Client: This site on the BLUF domain-containing protein from Brevundimonas sp. mixes arginines, acidic side chains and exposed loop backbone, with only small hydrophobic patches. How can a 64-residue minibinder satisfy such a polar surface?

The target sequence is MLERLVYVSTAARRQDLAGQAAAIAEEARTRNLEKGIGGALVAHDGHFVQALEGERPGLDQLLKRLEDDPRHYDLVLVDRWRVEERLFAGWAMAGVAMDAATRAGLDALIADRTLDPRPLVETLRGRAVPMSGTATYSAAAE

The starting binder is MSEEARDELKHVFLAQFNLEKNGIKVGEKQKKKRMDVIKDIMKDLNVSEEEVKELYFKTLKDFQ

Here is the predicted structure of the unmutated complex.
Amino acid sequence: MLERLVYVSTAARRQDLAGQAAAIAEEARTRNLEKGIGGALVAHDGHFVQALEGERPGLDQLLKRLEDDPRHYDLVLVDRWRVEERLFAGWAMAGVAMDAATRAGLDALIADRTLDPRPLVETLRGRAVPMSGTATYSAAAE
Amino acid sequence: MSEEARDELKHVFLAQFNLEKNGIKVGEKQKKKRMDVIKDIMKDLNVSEEEVKELYFKTLKDFQ
Repeated sequence: MLERLVYVSTAARRQDLAGQAAAIAEEARTRNLEKGIGGALVAHDGHFVQALEGERPGLDQLLKRLEDDPRHYDLVLVDRWRVEERLFAGWAMAGVAMDAATRAGLDALIADRTLDPRPLVETLRGRAVPMSGTATYSAAAE
Repeated sequence: MSEEARDELKHVFLAQFNLEKNGIKVGEKQKKKRMDVIKDIMKDLNVSEEEVKELYFKTLKDFQ
């Protein structure tokens, strides 16, 4: 049974959030491929937001690992639902190219983690990009 | 306390207050992780328990 979920967590430290996100994503990509998990990760305003999809057993194992990860705390599963097809096919862990609409959606969800996250997930997918390991990168091709 | 310590601690408190405002409960493991983060900030940035408590209540008052 294919599922999709969104969670929001608080970054343990505010410094170098972009670098922290890149490190998390790099570690996640191999495991996600092995477990058939896809998704996106974005760091914003001292928080991590992830949209993830896959089979329930793999998602359950991933959530347990996230609960133990010391790089964040106050992990909140915003919602989890059944889906018929993948949205992040080909993305073991995408980054997100920020724009005004994405920032607004992230601000809203961070402020109220009970909101319906599905519109934001569509926005994140539309802005999916490869995640770089450098926090200072600004090249247009990446 | 330094400006960096103030920023780090206020982030922890404001994030917590936001969850509480929205009626979101987090598990005991996550609460422990939050406390560990506060302790790490105190150690790394040389902040006393008294300074933490003062900032907590000031931040709470301003949040309300």

Consultant: It has to replace the water it displaces with suitable charges and hydrogen bonds. All structures here are modeled, so read every effect on binding as a prediction. Each step substitutes binder residues and is compared with the reference, the best design so far.

Client: What happens with E8P and V26M?

Consultant: Predicted affinity falls sharply, and no reliable pose emerges. E8, in the binder's first helix, lies against target R13 and R14 and hydrogen-bonds to the R14 backbone. Proline cannot supply that side-chain bond and may distort the helix, though the bulkier M26 could also contribute.

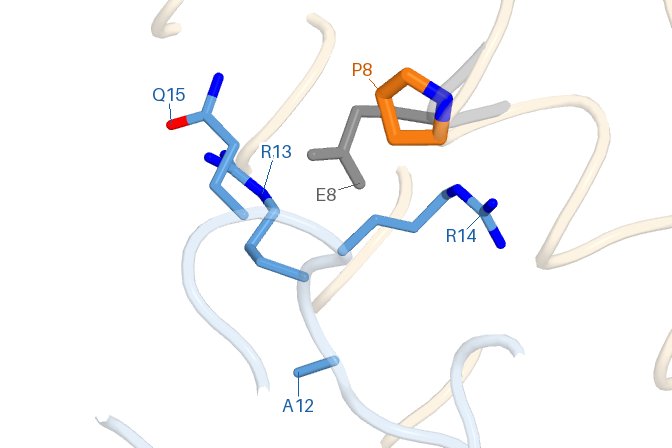
E8P is overlaid on the earlier pose near target R13 and R14, with the old side chain gray, the new one orange and target residues blue. Here and below, any dashes link polar atoms that lie close in one sampled model; the description keeps to bonds found in a majority of the models.

Client: And D7N, V26A and R34H?

Consultant: This is a much poorer predicted binder, with no dependable placement. R34, in the binder's second helix, rests on target Y73 and forms a salt bridge with target D74. Shorter, mostly neutral histidine probably cannot replace it, but the three substitutions are not separated.

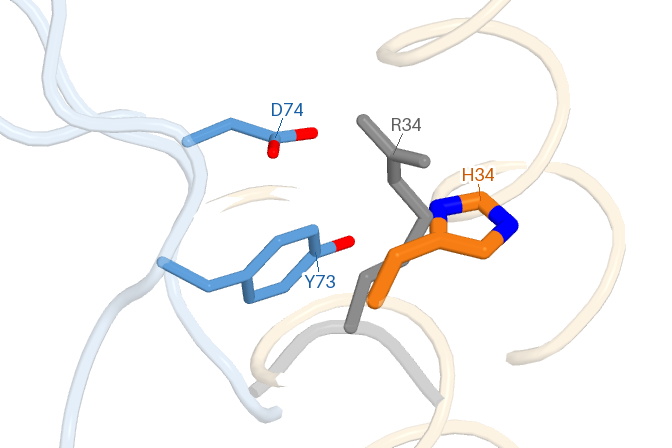
R34H is overlaid on the earlier pose beside target Y73 and D74.

Client: How about L19M, V26S and R34L?

Consultant: Predicted binding is reduced. L34 keeps target Y73 but loses the salt bridge, M19 gives up target R113, and S26 hardly reaches D74. Binder I24 also leaves target R113 and T114, so the loss may be shared.

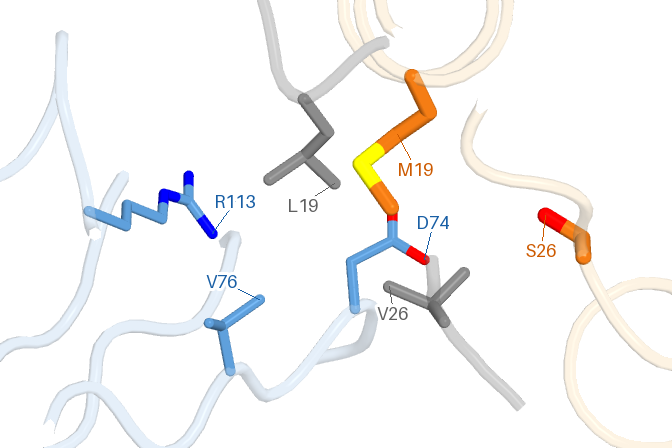
L19M and V26S appear with target D74, V76 and R113.

Client: What do N22S, R34Y and V37I do?

Consultant: Predicted affinity is far lower, and the complex is uncertain. The charge facing target D74 disappears again. Serine may also be too short for N22's hydrogen bond to the target A111 backbone, and isoleucine may crowd target A12 and Y73.

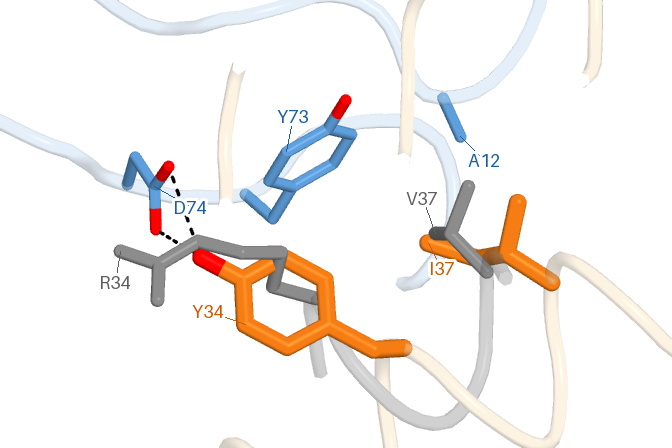
R34Y and V37I are shown near target A12, Y73 and D74.

Client: What about K33Y with D40P?

Consultant: The pair is greatly inferior by the score and finds no convincing pose. Binder K33 donates hydrogen bonds to the backbone of target E67, D69 and H72, an arrangement tyrosine is unlikely to copy. Proline may independently disrupt the second helix.

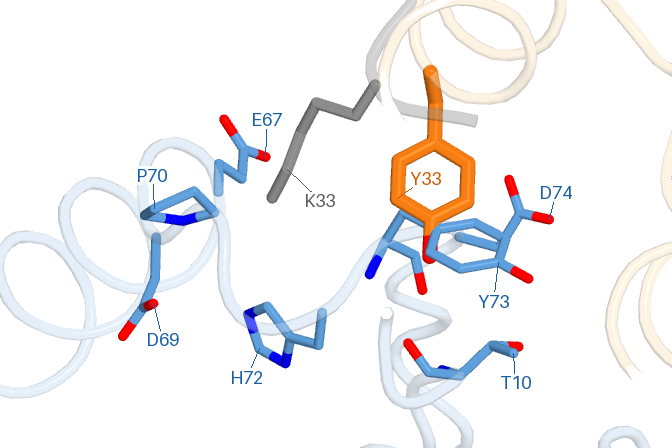
K33Y is overlaid on the earlier pose near target E67, D69 and H72.

Client: Suppose we take H11Y and R34E?

Consultant: Predicted binding is severely reduced, leaving the placement unresolved. Binder H11 sits among target T10, R14 and G46, hydrogen-bonding to the last two, and tyrosine may be too large there. E34 would also put a negative charge beside target D74.

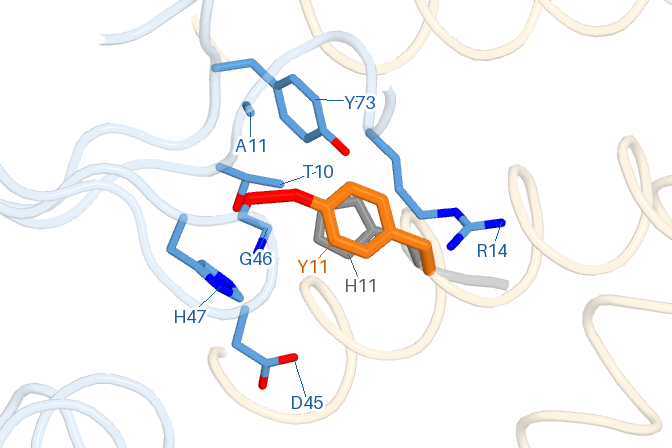
H11Y is shown with target T10, R14 and G46.

Client: How do E4T, I24Y and V37M fare?

Consultant: Predicted affinity drops steeply, without a trustworthy pose. Binder loop residue I24 nestles against target V76, R113 and T114, while V37 meets target A12 and Y73. Larger side chains may overfill either spot, and E4's hydrogen bond to target Q15 is also at risk.

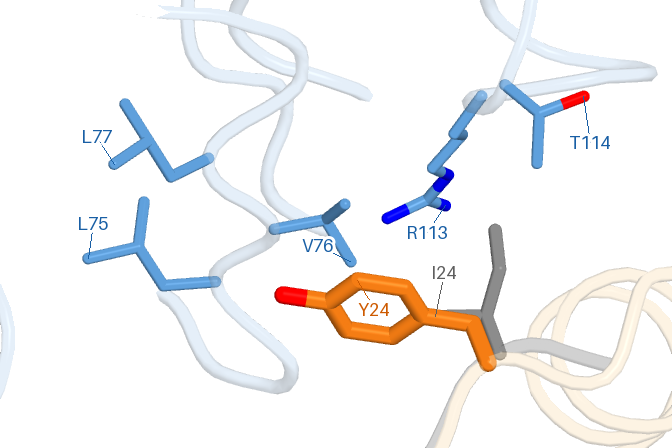
I24Y is shown beside target V76, R113 and T114.

Client: And A15I, V26K and K33R?

Consultant: They make a far poorer predicted binder whose position is unclear. Binder A15 only grazes target T10 and H47, yet there may be no room for isoleucine. The altered contacts at 26 and 33 are also possible causes.

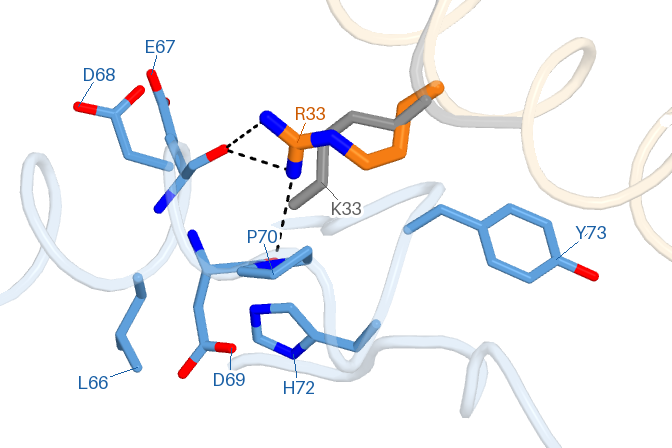
K33R is shown near target E67, D69, H72 and Y73.

Client: What comes of K31E and V37T?

Consultant: Predicted affinity rises, and this becomes the reference. T37 is shaped like valine and keeps its contacts with target A12 and Y73. E31 merely brushes target D74, where K31 had no lasting contact. These contacts do not explain the gain.

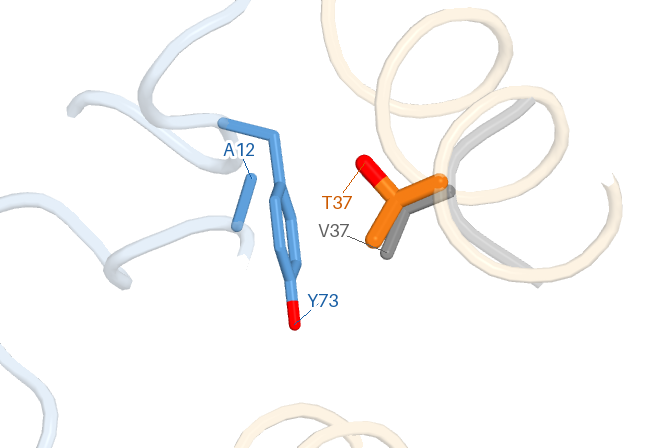
V37T is shown against target A12 and Y73.

Client: From there, what about E4G, A15L and K33R?

Consultant: Predicted affinity is much lower, with no settled pose. A bulky residue at binder position 15 again accompanies arginine at 33, so their effects remain entangled. Glycine may also loosen the first helix.

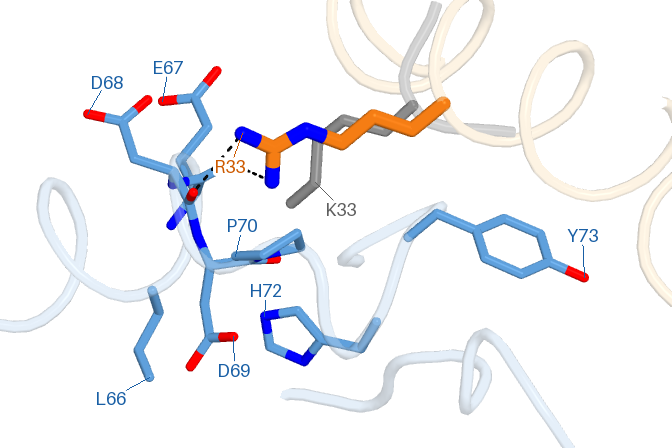
K33R appears alongside target E67, D69, H72 and Y73.

Client: And E4L with T37S?

Consultant: Predicted binding is essentially unchanged, so the reference stays. L4 loses the hydrogen bond to target Q15, while S37 stays on target Y73 and bonds to the A12 backbone. Either the Q15 bond matters little or the effects offset each other.

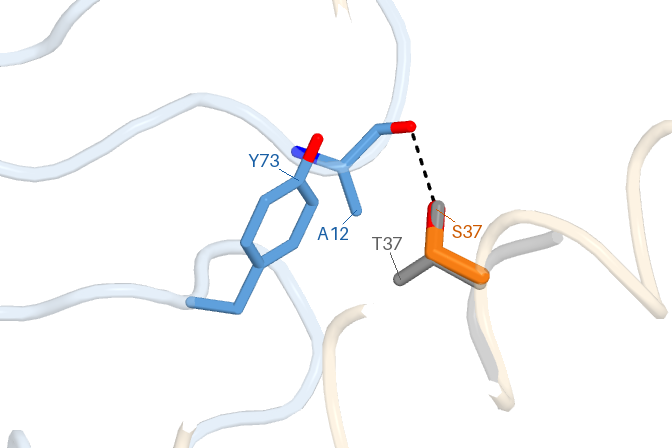
T37S is shown with target A12 and Y73.

Client: What is the result of E8R and K29S?

Consultant: Predicted affinity falls heavily, and no pose is credible. Both residues form salt bridges in the reference, binder E8 with target R13 and binder K29 with target D68. Serine removes one pairing, and arginine probably turns the other into repulsion.

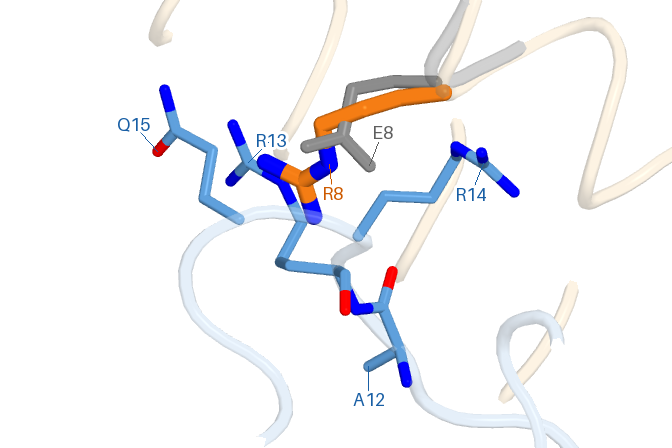
E8R is overlaid on the earlier pose near target R13 and R14.

Client: How about E8D, H11N and N22L?

Consultant: Predicted affinity is about level, and they are not carried forward. D8 retains the salt bridge to target R13 and the bond to the R14 backbone. N11 preserves histidine's bonds to the target A11 and G46 backbone, and L22 leans on target D112. Keeping the polar interactions seems to be enough.

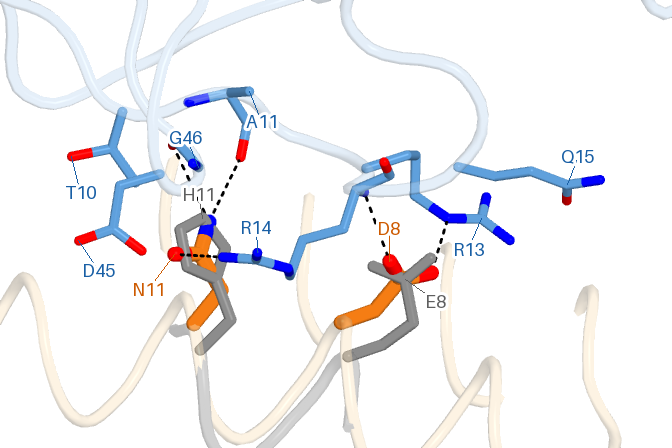
H11N and E8D are shown with target A11, R13, R14 and G46.

Client: And E8A with E31D?

Consultant: That design is far inferior by the score, with an unreliable pose. Alanine lacks the carboxylate that engages target R13 and R14. Since binder position 31 is peripheral, this is the likelier cause, though it is not isolated.

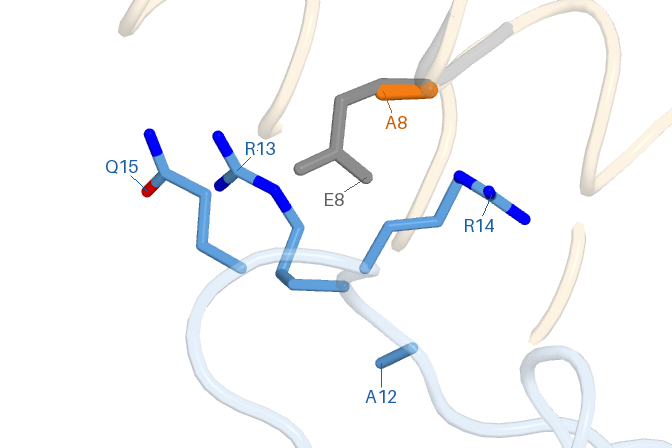
E8A is overlaid on the earlier pose beside target R13 and R14.

Client: What do N22Y and L45I give?

Consultant: They give a poorer predicted binder. Y22 settles against target D112, which N22 only skims in this reference, and I45 loses a marginal contact with target R13. Such small changes offer no clear explanation.

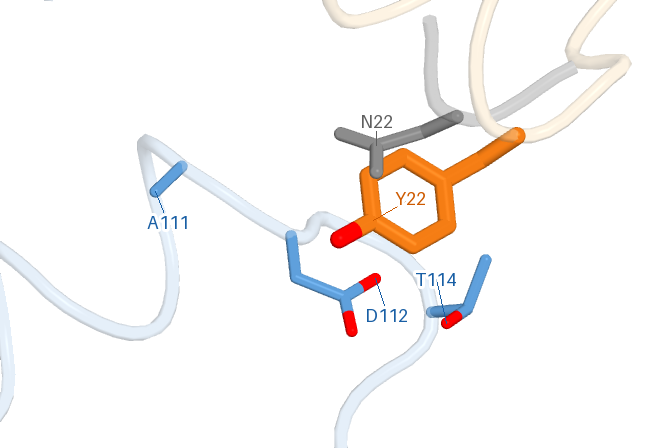
N22Y is shown near target A111, D112 and T114.

Client: What about E4Q, K33R and R34I?

Consultant: Predicted affinity is lower. R33 keeps all of lysine's backbone bonds, so arginine can fit here. However, I34 loses the salt bridge to target D74, Q4 scarcely touches target Q15, and binder Q30 loses its bond to the target E67 backbone. The missing bridge is a plausible cause.

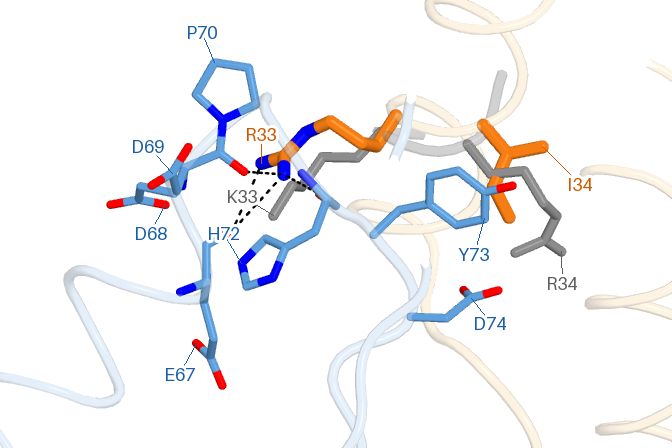
K33R and R34I are shown with target E67, H72, Y73 and D74.

Client: And A15S, I24V and L45F?

Consultant: Predicted binding is greatly improved, making this the reference. S15 hydrogen-bonds to target T10, H47 and R113, suggesting that a small hydroxyl suits this polar niche. V24 retains only target V76, F45 remains marginal near target R13, and binder E8 loses its salt bridge. Serine is the most visible explanation, but it is never tried alone.

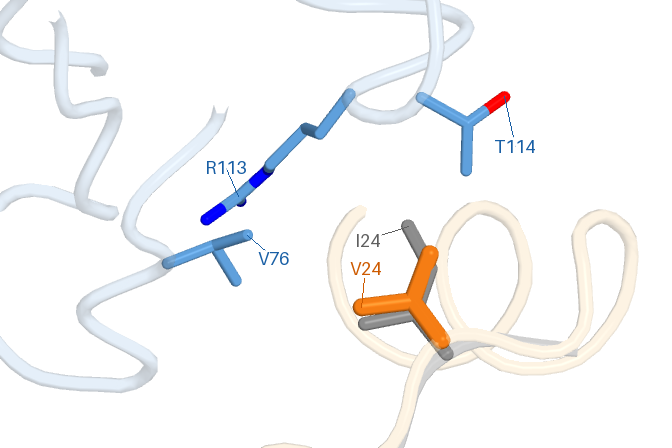
I24V is shown beside target V76, R113 and T114.

Client: How does the step with E4K, R34L and D40E turn out?

Consultant: Predicted affinity falls. K4 makes no lasting contact and E40 stays peripheral. L34 still rests on target Y73 but abandons D74, which probably outweighs the return of binder E8's salt bridge to target R13.

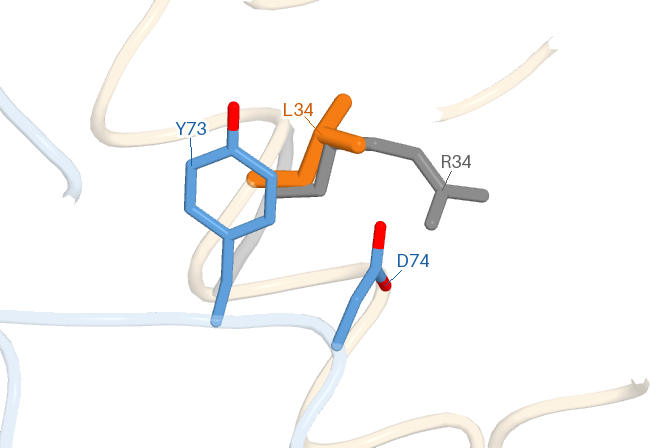
R34L is shown with target Y73 and D74.

Client: What about N22K, M35L and K58E?

Consultant: This is a better predicted binder and becomes the reference. K22 exchanges a bond to the target A111 backbone for a salt bridge with target D112. Binder S15 keeps target T10 and switches from H47 and R113 to D74. The new charge pair may explain the gain, although L35 and E58 could act from outside the interface.

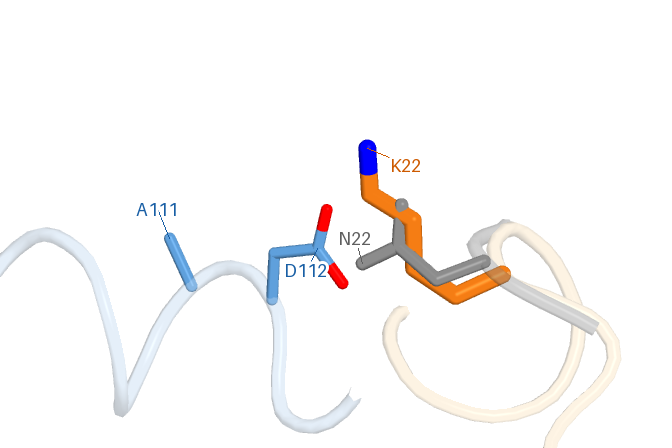
N22K is shown near target A111 and D112.

Client: Which design is best overall?

Consultant: That one, carrying A15S, N22K, I24V, K31E, M35L, V37T, L45F and K58E. Its predicted affinity is far higher than the starting binder's, and its interface is modeled with confidence.

Its sequence is MSEEARDELKHVFLSQFNLEKKGVKVGEKQEKKRLDTIKDIMKDFNVSEEEVKELYFETLKDFQ

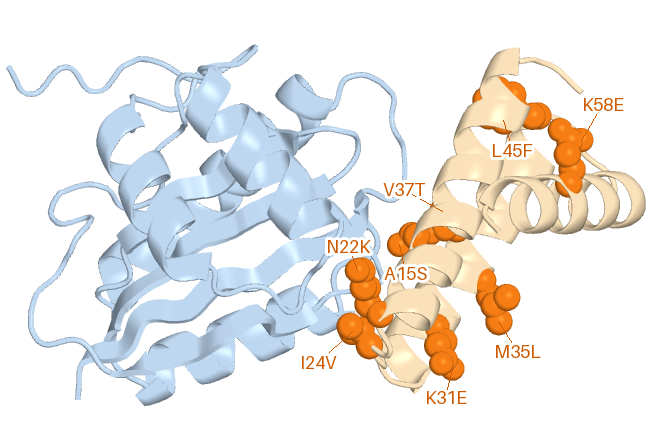
The final complex shows the target in pale blue, the binder in pale orange and the substituted side chains as orange spheres.

Client: So what does this target want from a binder?

Consultant: The predictions favor complementary charges and well-placed hydrogen bonds, though grouped substitutions make each assignment an inference. On the first helix, they favor an acid at 8 for target R13 and R14, histidine or asparagine at 11 for the G46 backbone, serine at 15 for T10, and lysine at 22 for D112.

On the second helix, they favor K33 and Q30 bonding to the target backbone around E67, with R34 paired to target D74. Binder K29 and D44 add bridges to target D68 and R13. Modest side chains at binder positions 19, 24, 26 and 37 cover the target surface around A12, Y73, D74 and V76.

The predictions disfavor helix prolines, extra bulk at 11, 15, 24 or 37, and removing the acid at 8. Every design that replaces R34 also has lower predicted affinity.